Reshaping an antibody interface with an XRE-family transcriptional regulator

The surface covered by this antibody Fv combines several strands, parts of neighbouring helices and an acidic tail. It belongs to a transcriptional regulator with an XRE-family helix-turn-helix domain.

Target sequence, possibly a single domain: MYIIKPRLGAILKEKGWTQTALADKANVPQSAISRFDKNEQHKDVHLFAISRALGLTIEELFIIEEIDAEE

Starting design: VH: QVQLVQSGAEVKKPGASVKVSCKASGYTFTNSYINWMRQAPGQGLEWMGWINASDGETTYADKFQGRVTFTLDTSISTAYMELSRLRSDDTAVYYCARQSLYSNSKGFRYWGQGTLVTVSS VL: DVVMTQSPLSLPVTLGQPASISCRSSQSVVSKNLYTYLHWYLQKPGQSPQLLIYLVSYRDSGVPDRFSGSGSGTDFTLKISRVEAEDVGVYYCMQNLGGRATFGQGTKLEIK

Every structure and outcome here comes from computation rather than measurement. Numbering runs sequentially along each chain. Binder residues are labelled VH or VL, and unlabelled residues belong to the target. Each step modifies the running best and is compared with it.

Step 1 makes VH Y27K+Y102K. VH Tyr27 has no lasting contact, while VH Tyr102 rests against Tyr2 and Glu66. The variant is predicted to bind more strongly and becomes the running best. VH Lys102 keeps the same neighbours and VH Lys27 gains none, so contacts do not explain the gain. Extra positive charge may suit this acidic surface.

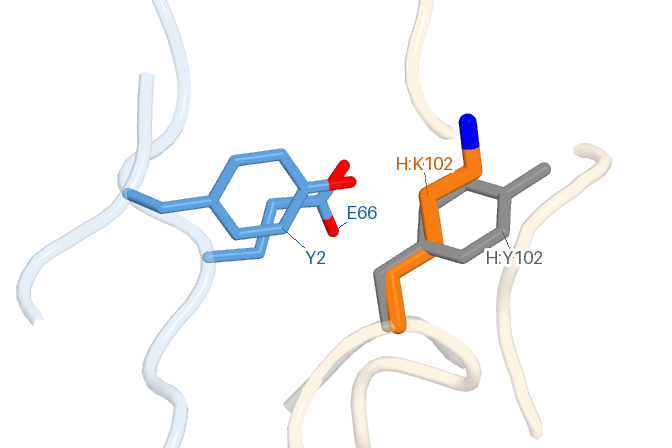
VH Y102K beside Tyr2 and Glu66, with the old side chain gray, the new one orange and target residues blue. These views use one predicted model apiece and draw its polar contacts as dashes; the text counts only contacts that most of the models share.

Step 2 combines VH S103T+Y110R with VL L34K+Y58K. VH Ser103 hydrogen-bonds to the Glu66 backbone, VH Tyr110 touches Asp68, VL Leu34 meets Arg7 and Lys15, and VL Tyr58 lies against Ile63. With these swaps, the binder is predicted to end up far weaker. It cannot be placed reliably on the target, leaving the cause unclear.

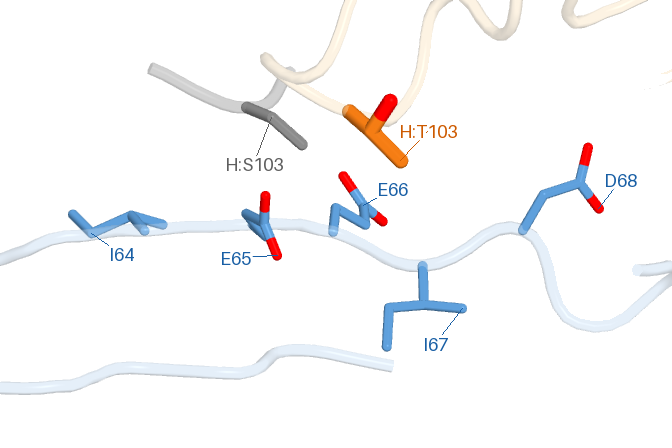
VH S103T beside Ile64 through Asp68.

Step 3 makes VH G26K+S54N and VL N33S+Y35F. Neither VH residue has a persistent contact. Both VL residues meet Arg7 and Glu60, and the tyrosine also hydrogen-bonds to the Phe62 backbone. The variant shows better predicted binding and is carried forward. VL Ser33 preserves the asparagine's contacts, and VL Phe35 keeps the ring packing without the hydroxyl bond. That bond seems dispensable, but the gain has no evident source among the contacts.

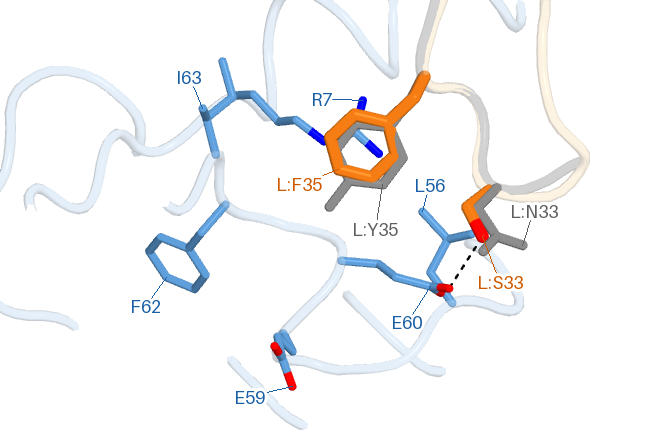
VL N33S+Y35F near Arg7, Glu60 and Phe62.

Step 4 tries VH T28R+K102N. VH Thr28 hydrogen-bonds to Asp68, and VH Lys102 touches Tyr2 and Glu66. The predicted outcome is little change in affinity, so the running best stays. VH Arg28 forms a salt bridge with Asp68 and VH Asn102 adds a hydrogen bond to Glu66, while VH Lys27 loses a contact with Glu70. Adding one positive charge and removing another may balance out.

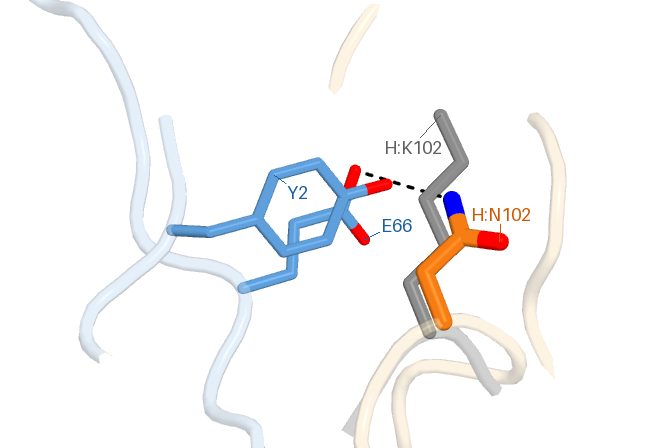
VH K102N beside Tyr2 and Glu66.

Step 5 makes VH K27E+S100F and VL S33A+F35L. VH Lys27 touches Glu70, VH Ser100 hydrogen-bonds to Glu66, and the VL pair meets Arg7 and Glu60. In the prediction, these substitutions appear to impair binding. Both serines' side-chain hydrogen bonds vanish, although VH Phe100 lies against Glu66 and Asp68. VL Leu35 misses Glu60, and VH Glu27 leaves Glu70, perhaps through repulsion.

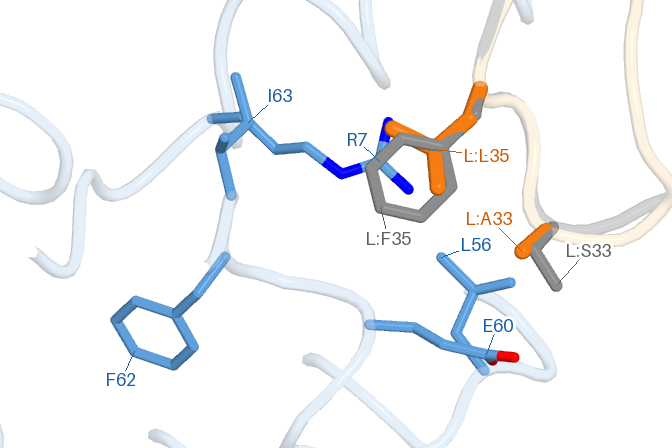
VL S33A+F35L near Arg7 and Glu60.

Step 6 joins VH R98Q+R109K to VL F35W+Y58N. The VH arginines form salt bridges with Glu66 and Glu65 respectively. VL Phe35 touches Arg7 and Glu60, and VL Tyr58 touches Ile63. This sequence is expected to bind more loosely. Both bridges disappear, which may outweigh VL Trp35 reaching Ile63 and VL Asn58 bonding to Lys5. Lysine keeps arginine's charge but may lack the necessary reach.

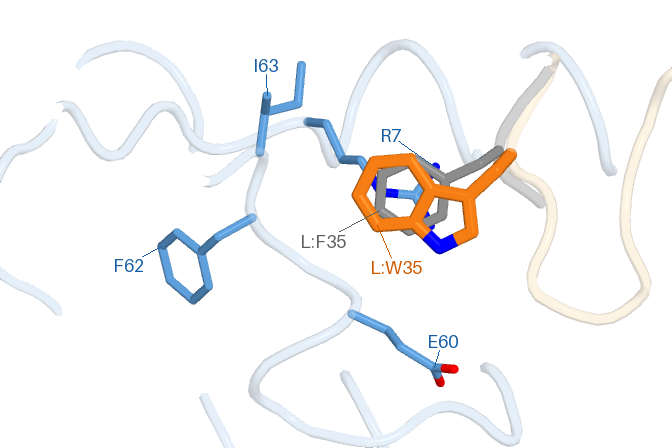
VL F35W among Arg7, Glu60, Phe62 and Ile63.

Step 7 makes VH S32R and VL V30T+Y58W+D60H. VL Val30 touches Glu14 and VL Tyr58 touches Ile63, while the other two have no regular partner. The variant is expected to bind more strongly and becomes the running best. VH Arg32 bridges Glu66 and Asp68, and VH Arg98 switches to Asp68. VL Trp58 spreads across Lys5, Arg7 and Ile63, whereas VL Thr30 only grazes Glu14 and VL His60 remains unengaged. Charge pairing and broader packing are both plausible contributors, but cannot be separated here.

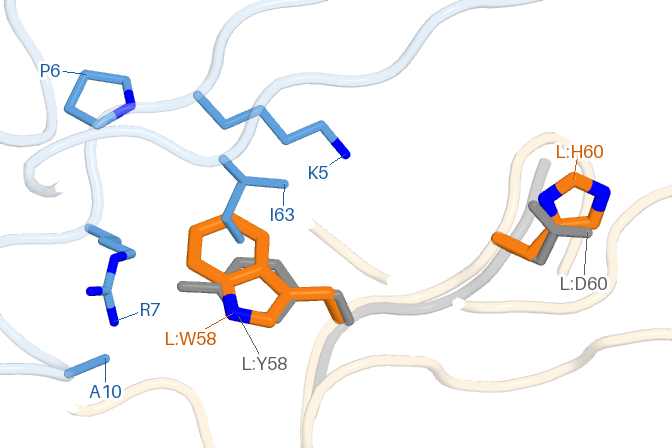
VL Y58W+D60H with Lys5, Arg7 and Ile63.

Step 8 tries VH R32H+K102V+N104V and VL R59Y. VH Arg32 pairs with Glu66 and Asp68, VH Lys102 touches Tyr2 and Glu66, and VL Arg59 brushes Lys5. VH Asn104 hydrogen-bonds to the backbone of Phe62 and Ile64. After these swaps, predicted binding ends up far weaker, and no dependable bound arrangement emerges. Valine cannot reproduce asparagine's side-chain bonds and histidine is mostly uncharged, so either loss could matter.

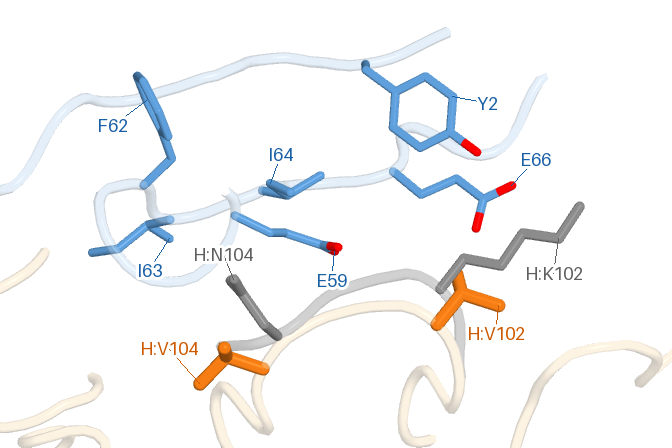
VH K102V+N104V near Tyr2, Phe62, Ile64 and Glu66.

Step 9 makes VH N104F+S105V and VL F35Q+T36Q. VH Asn104 holds the strand backbone, VH Ser105 bonds to Glu65, VL Phe35 rests on Arg7 and Glu60, and VL Thr36 bonds to Glu14. The variant shows much poorer predicted binding. The complex is too uncertain to read, though removing polar groups along the strand is a plausible cause.

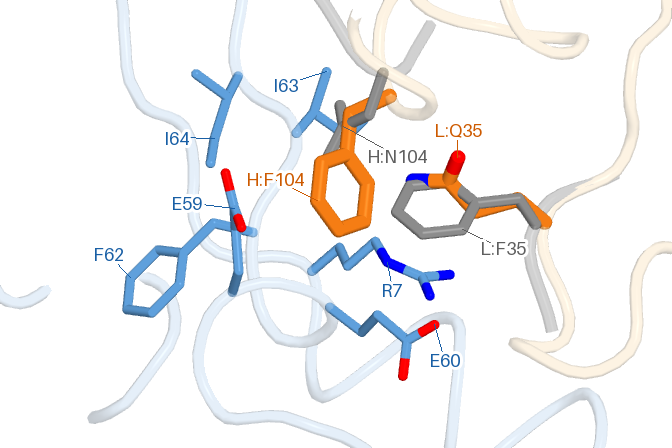
VH N104F and VL F35Q near Arg7, Glu60, Phe62 and Ile64.

Step 10 tries VL T30S+K32V+F35L+W58V. The first two residues graze Glu14 and Leu56 respectively, while the rings together cover Lys5, Arg7, Glu60 and Ile63. The predicted outcome is a large loss of affinity. VL Ser30 gains a bond to Glu14, but VL Leu35 retains only Arg7 and VL Val58 only Lys5. Neighbouring hydrogen bonds also disappear, suggesting that the rings help seat VL.

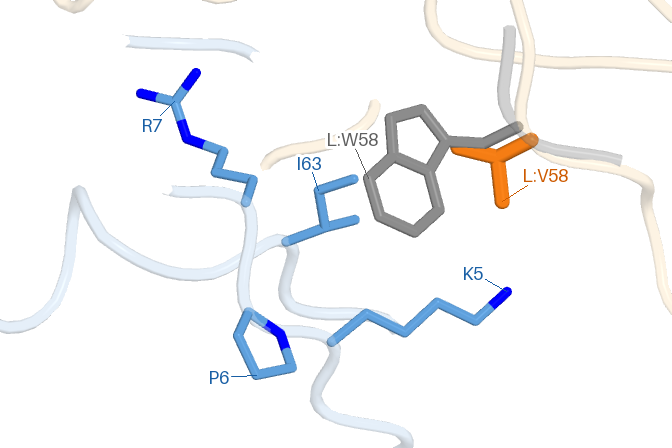
VL W58V with Lys5, Pro6, Arg7 and Ile63.

Step 11 makes VH T28S+S103F+Y110L and VL L34I. VH Thr28 and VH Tyr110 contact Asp68, VH Ser103 bonds to the Glu66 backbone, and VL Leu34 meets Arg7, Glu14 and Lys15. The combination appears to impair modelled binding. VH Phe103 lies against Tyr2, Ile64 and Glu66, VL Ile34 adds Ile11, and salt bridges form to Glu71. These gains probably fail to repay the lost Asp68 contacts and Glu66 hydrogen bonds.

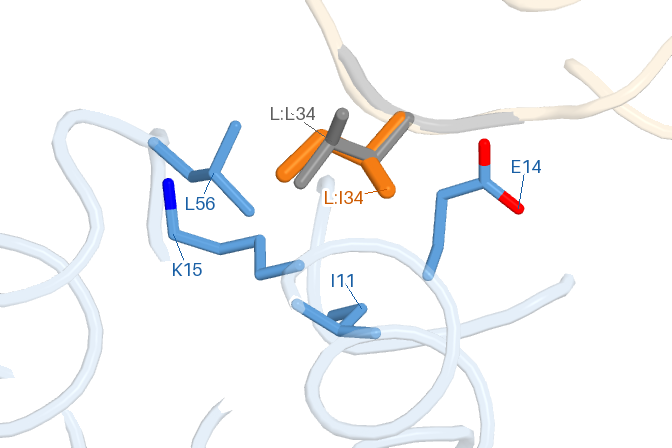
VL L34I near Ile11, Glu14 and Lys15.

Step 12 tries VH S103K+N104V, replacing residues bonded to the backbone of Phe62, Ile64 and Glu66. This sequence is expected to bind far more loosely. The binder shifts, VH Val104 disengages and VH Lys103 merely brushes Glu60. These backbone bonds likely align the loop with the strand, and added positive charge does not compensate.

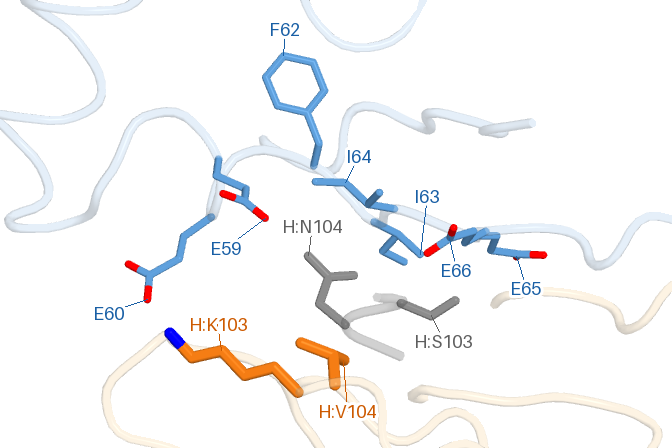
VH S103K+N104V with Glu60, Phe62, Ile64 and Glu66.

Step 13 makes VH S100K and VL S33G+F35Q+Y54Q. VH Ser100 bonds to Glu66, VL Ser33 and VL Phe35 meet Arg7 and Glu60, and VL Tyr54 contacts Lys5 and Glu65. The variant is predicted to bind much less strongly. VH Lys100 bridges to Asp68 and the glutamines bond to Arg7 and Glu65, but the substituted VL positions release Glu60 and Lys5. New polar contacts seem a poor exchange for the lost packing.

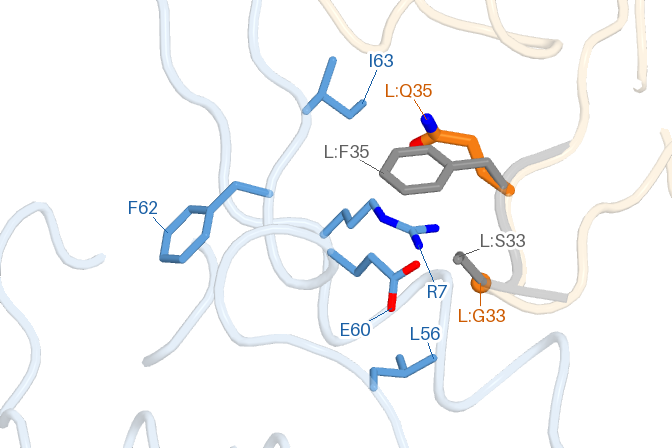
VL S33G+F35Q near Arg7 and Glu60.

Step 14 pairs VH K102R with VL S33N. The lysine touches Tyr2 and Glu66, and the serine bonds to Arg7 and Glu60. With both swaps, modelled binding ends up much like that of the running best, which is retained. VH Arg102 adds a hydrogen bond to Tyr2 and a salt bridge to Glu66, and VL Asn33 matches the serine's contacts. The cost of displacing water may offset the new bonds.

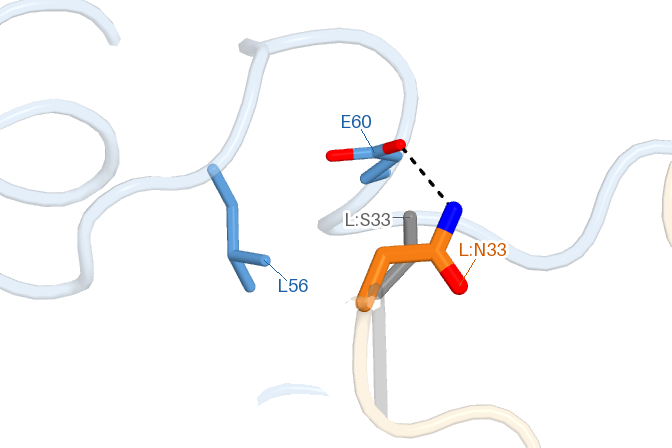
VL S33N beside Leu56 and Glu60.

Step 15 makes VH R32S+D55S+K102L+S105D. VH Arg32 bridges Glu66 and Asp68, VH Asp55 has no stable partner, VH Lys102 touches Tyr2 and Glu66, and VH Ser105 bonds to Glu65. The variant shows poorer predicted binding. VH Leu102 preserves the packing, but VH Ser32 loses the bridges and VH Asp105 puts negative charge beside Glu65. A worse charge match is the likely explanation.

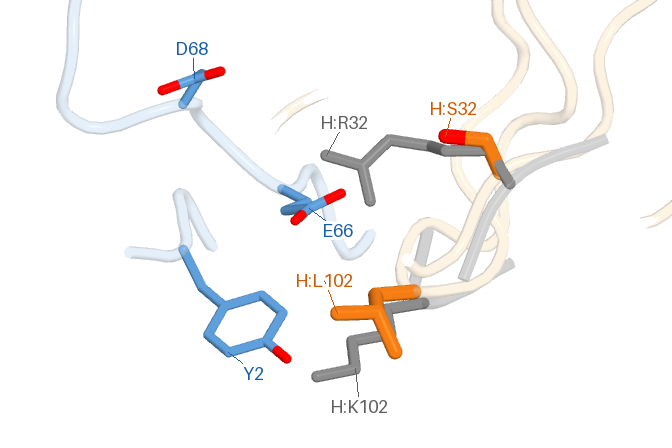
VH R32S+K102L with Tyr2, Glu66 and Asp68.

The best design overall comes from step 7 and is predicted to bind far better than the start. From steps 1, 3 and 7, it carries VH G26K+Y27K+S32R+S54N+Y102K and VL V30T+N33S+Y35F+Y58W+D60H.

Final design: VH: QVQLVQSGAEVKKPGASVKVSCKASKKTFTNRYINWMRQAPGQGLEWMGWINANDGETTYADKFQGRVTFTLDTSISTAYMELSRLRSDDTAVYYCARQSLKSNSKGFRYWGQGTLVTVSS VL: DVVMTQSPLSLPVTLGQPASISCRSSQSVTSKSLFTYLHWYLQKPGQSPQLLIYLVSWRHSGVPDRFSGSGSGTDFTLKISRVEAEDVGVYYCMQNLGGRATFGQGTKLEIK

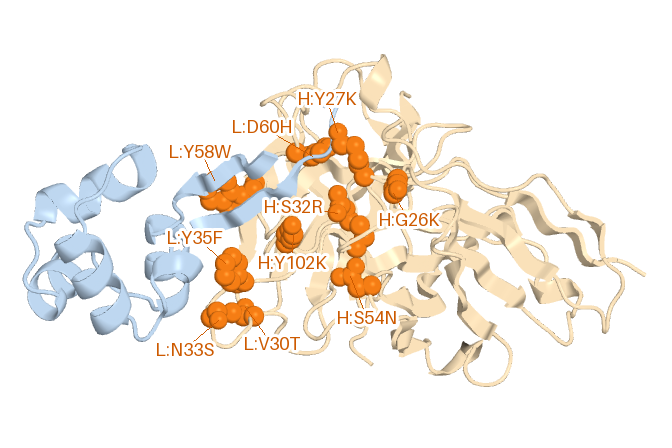
The final complex, with the target pale blue, the binder pale orange and side chains that differ from the start as orange spheres.

The predictions favor a binder that hydrogen-bonds along the target's strand from Phe62 to Glu66, using VH Asn104 and small polar serines at VH 100, 103 and 105. Around these, they favor arginines at VH 32, 98 and 109 facing Glu65, Glu66 and Asp68, with VH Tyr110 also holding Asp68. In VL, they favor aromatic packing from VL Phe35 and VL Trp58 across Lys5, Arg7, Glu60 and Ile63, plus serine or asparagine at VL 33 to bond with Glu60. VH 102 appears more tolerant, accepting lysine, arginine or asparagine in the combinations tried.

Because substitutions come in groups, each positional preference is an inference. Together, the predictions argue against hydrophobic replacements for the strand-binding residues, against shrinking the VL rings, and against placing acidic side chains beside the target's acidic stretch.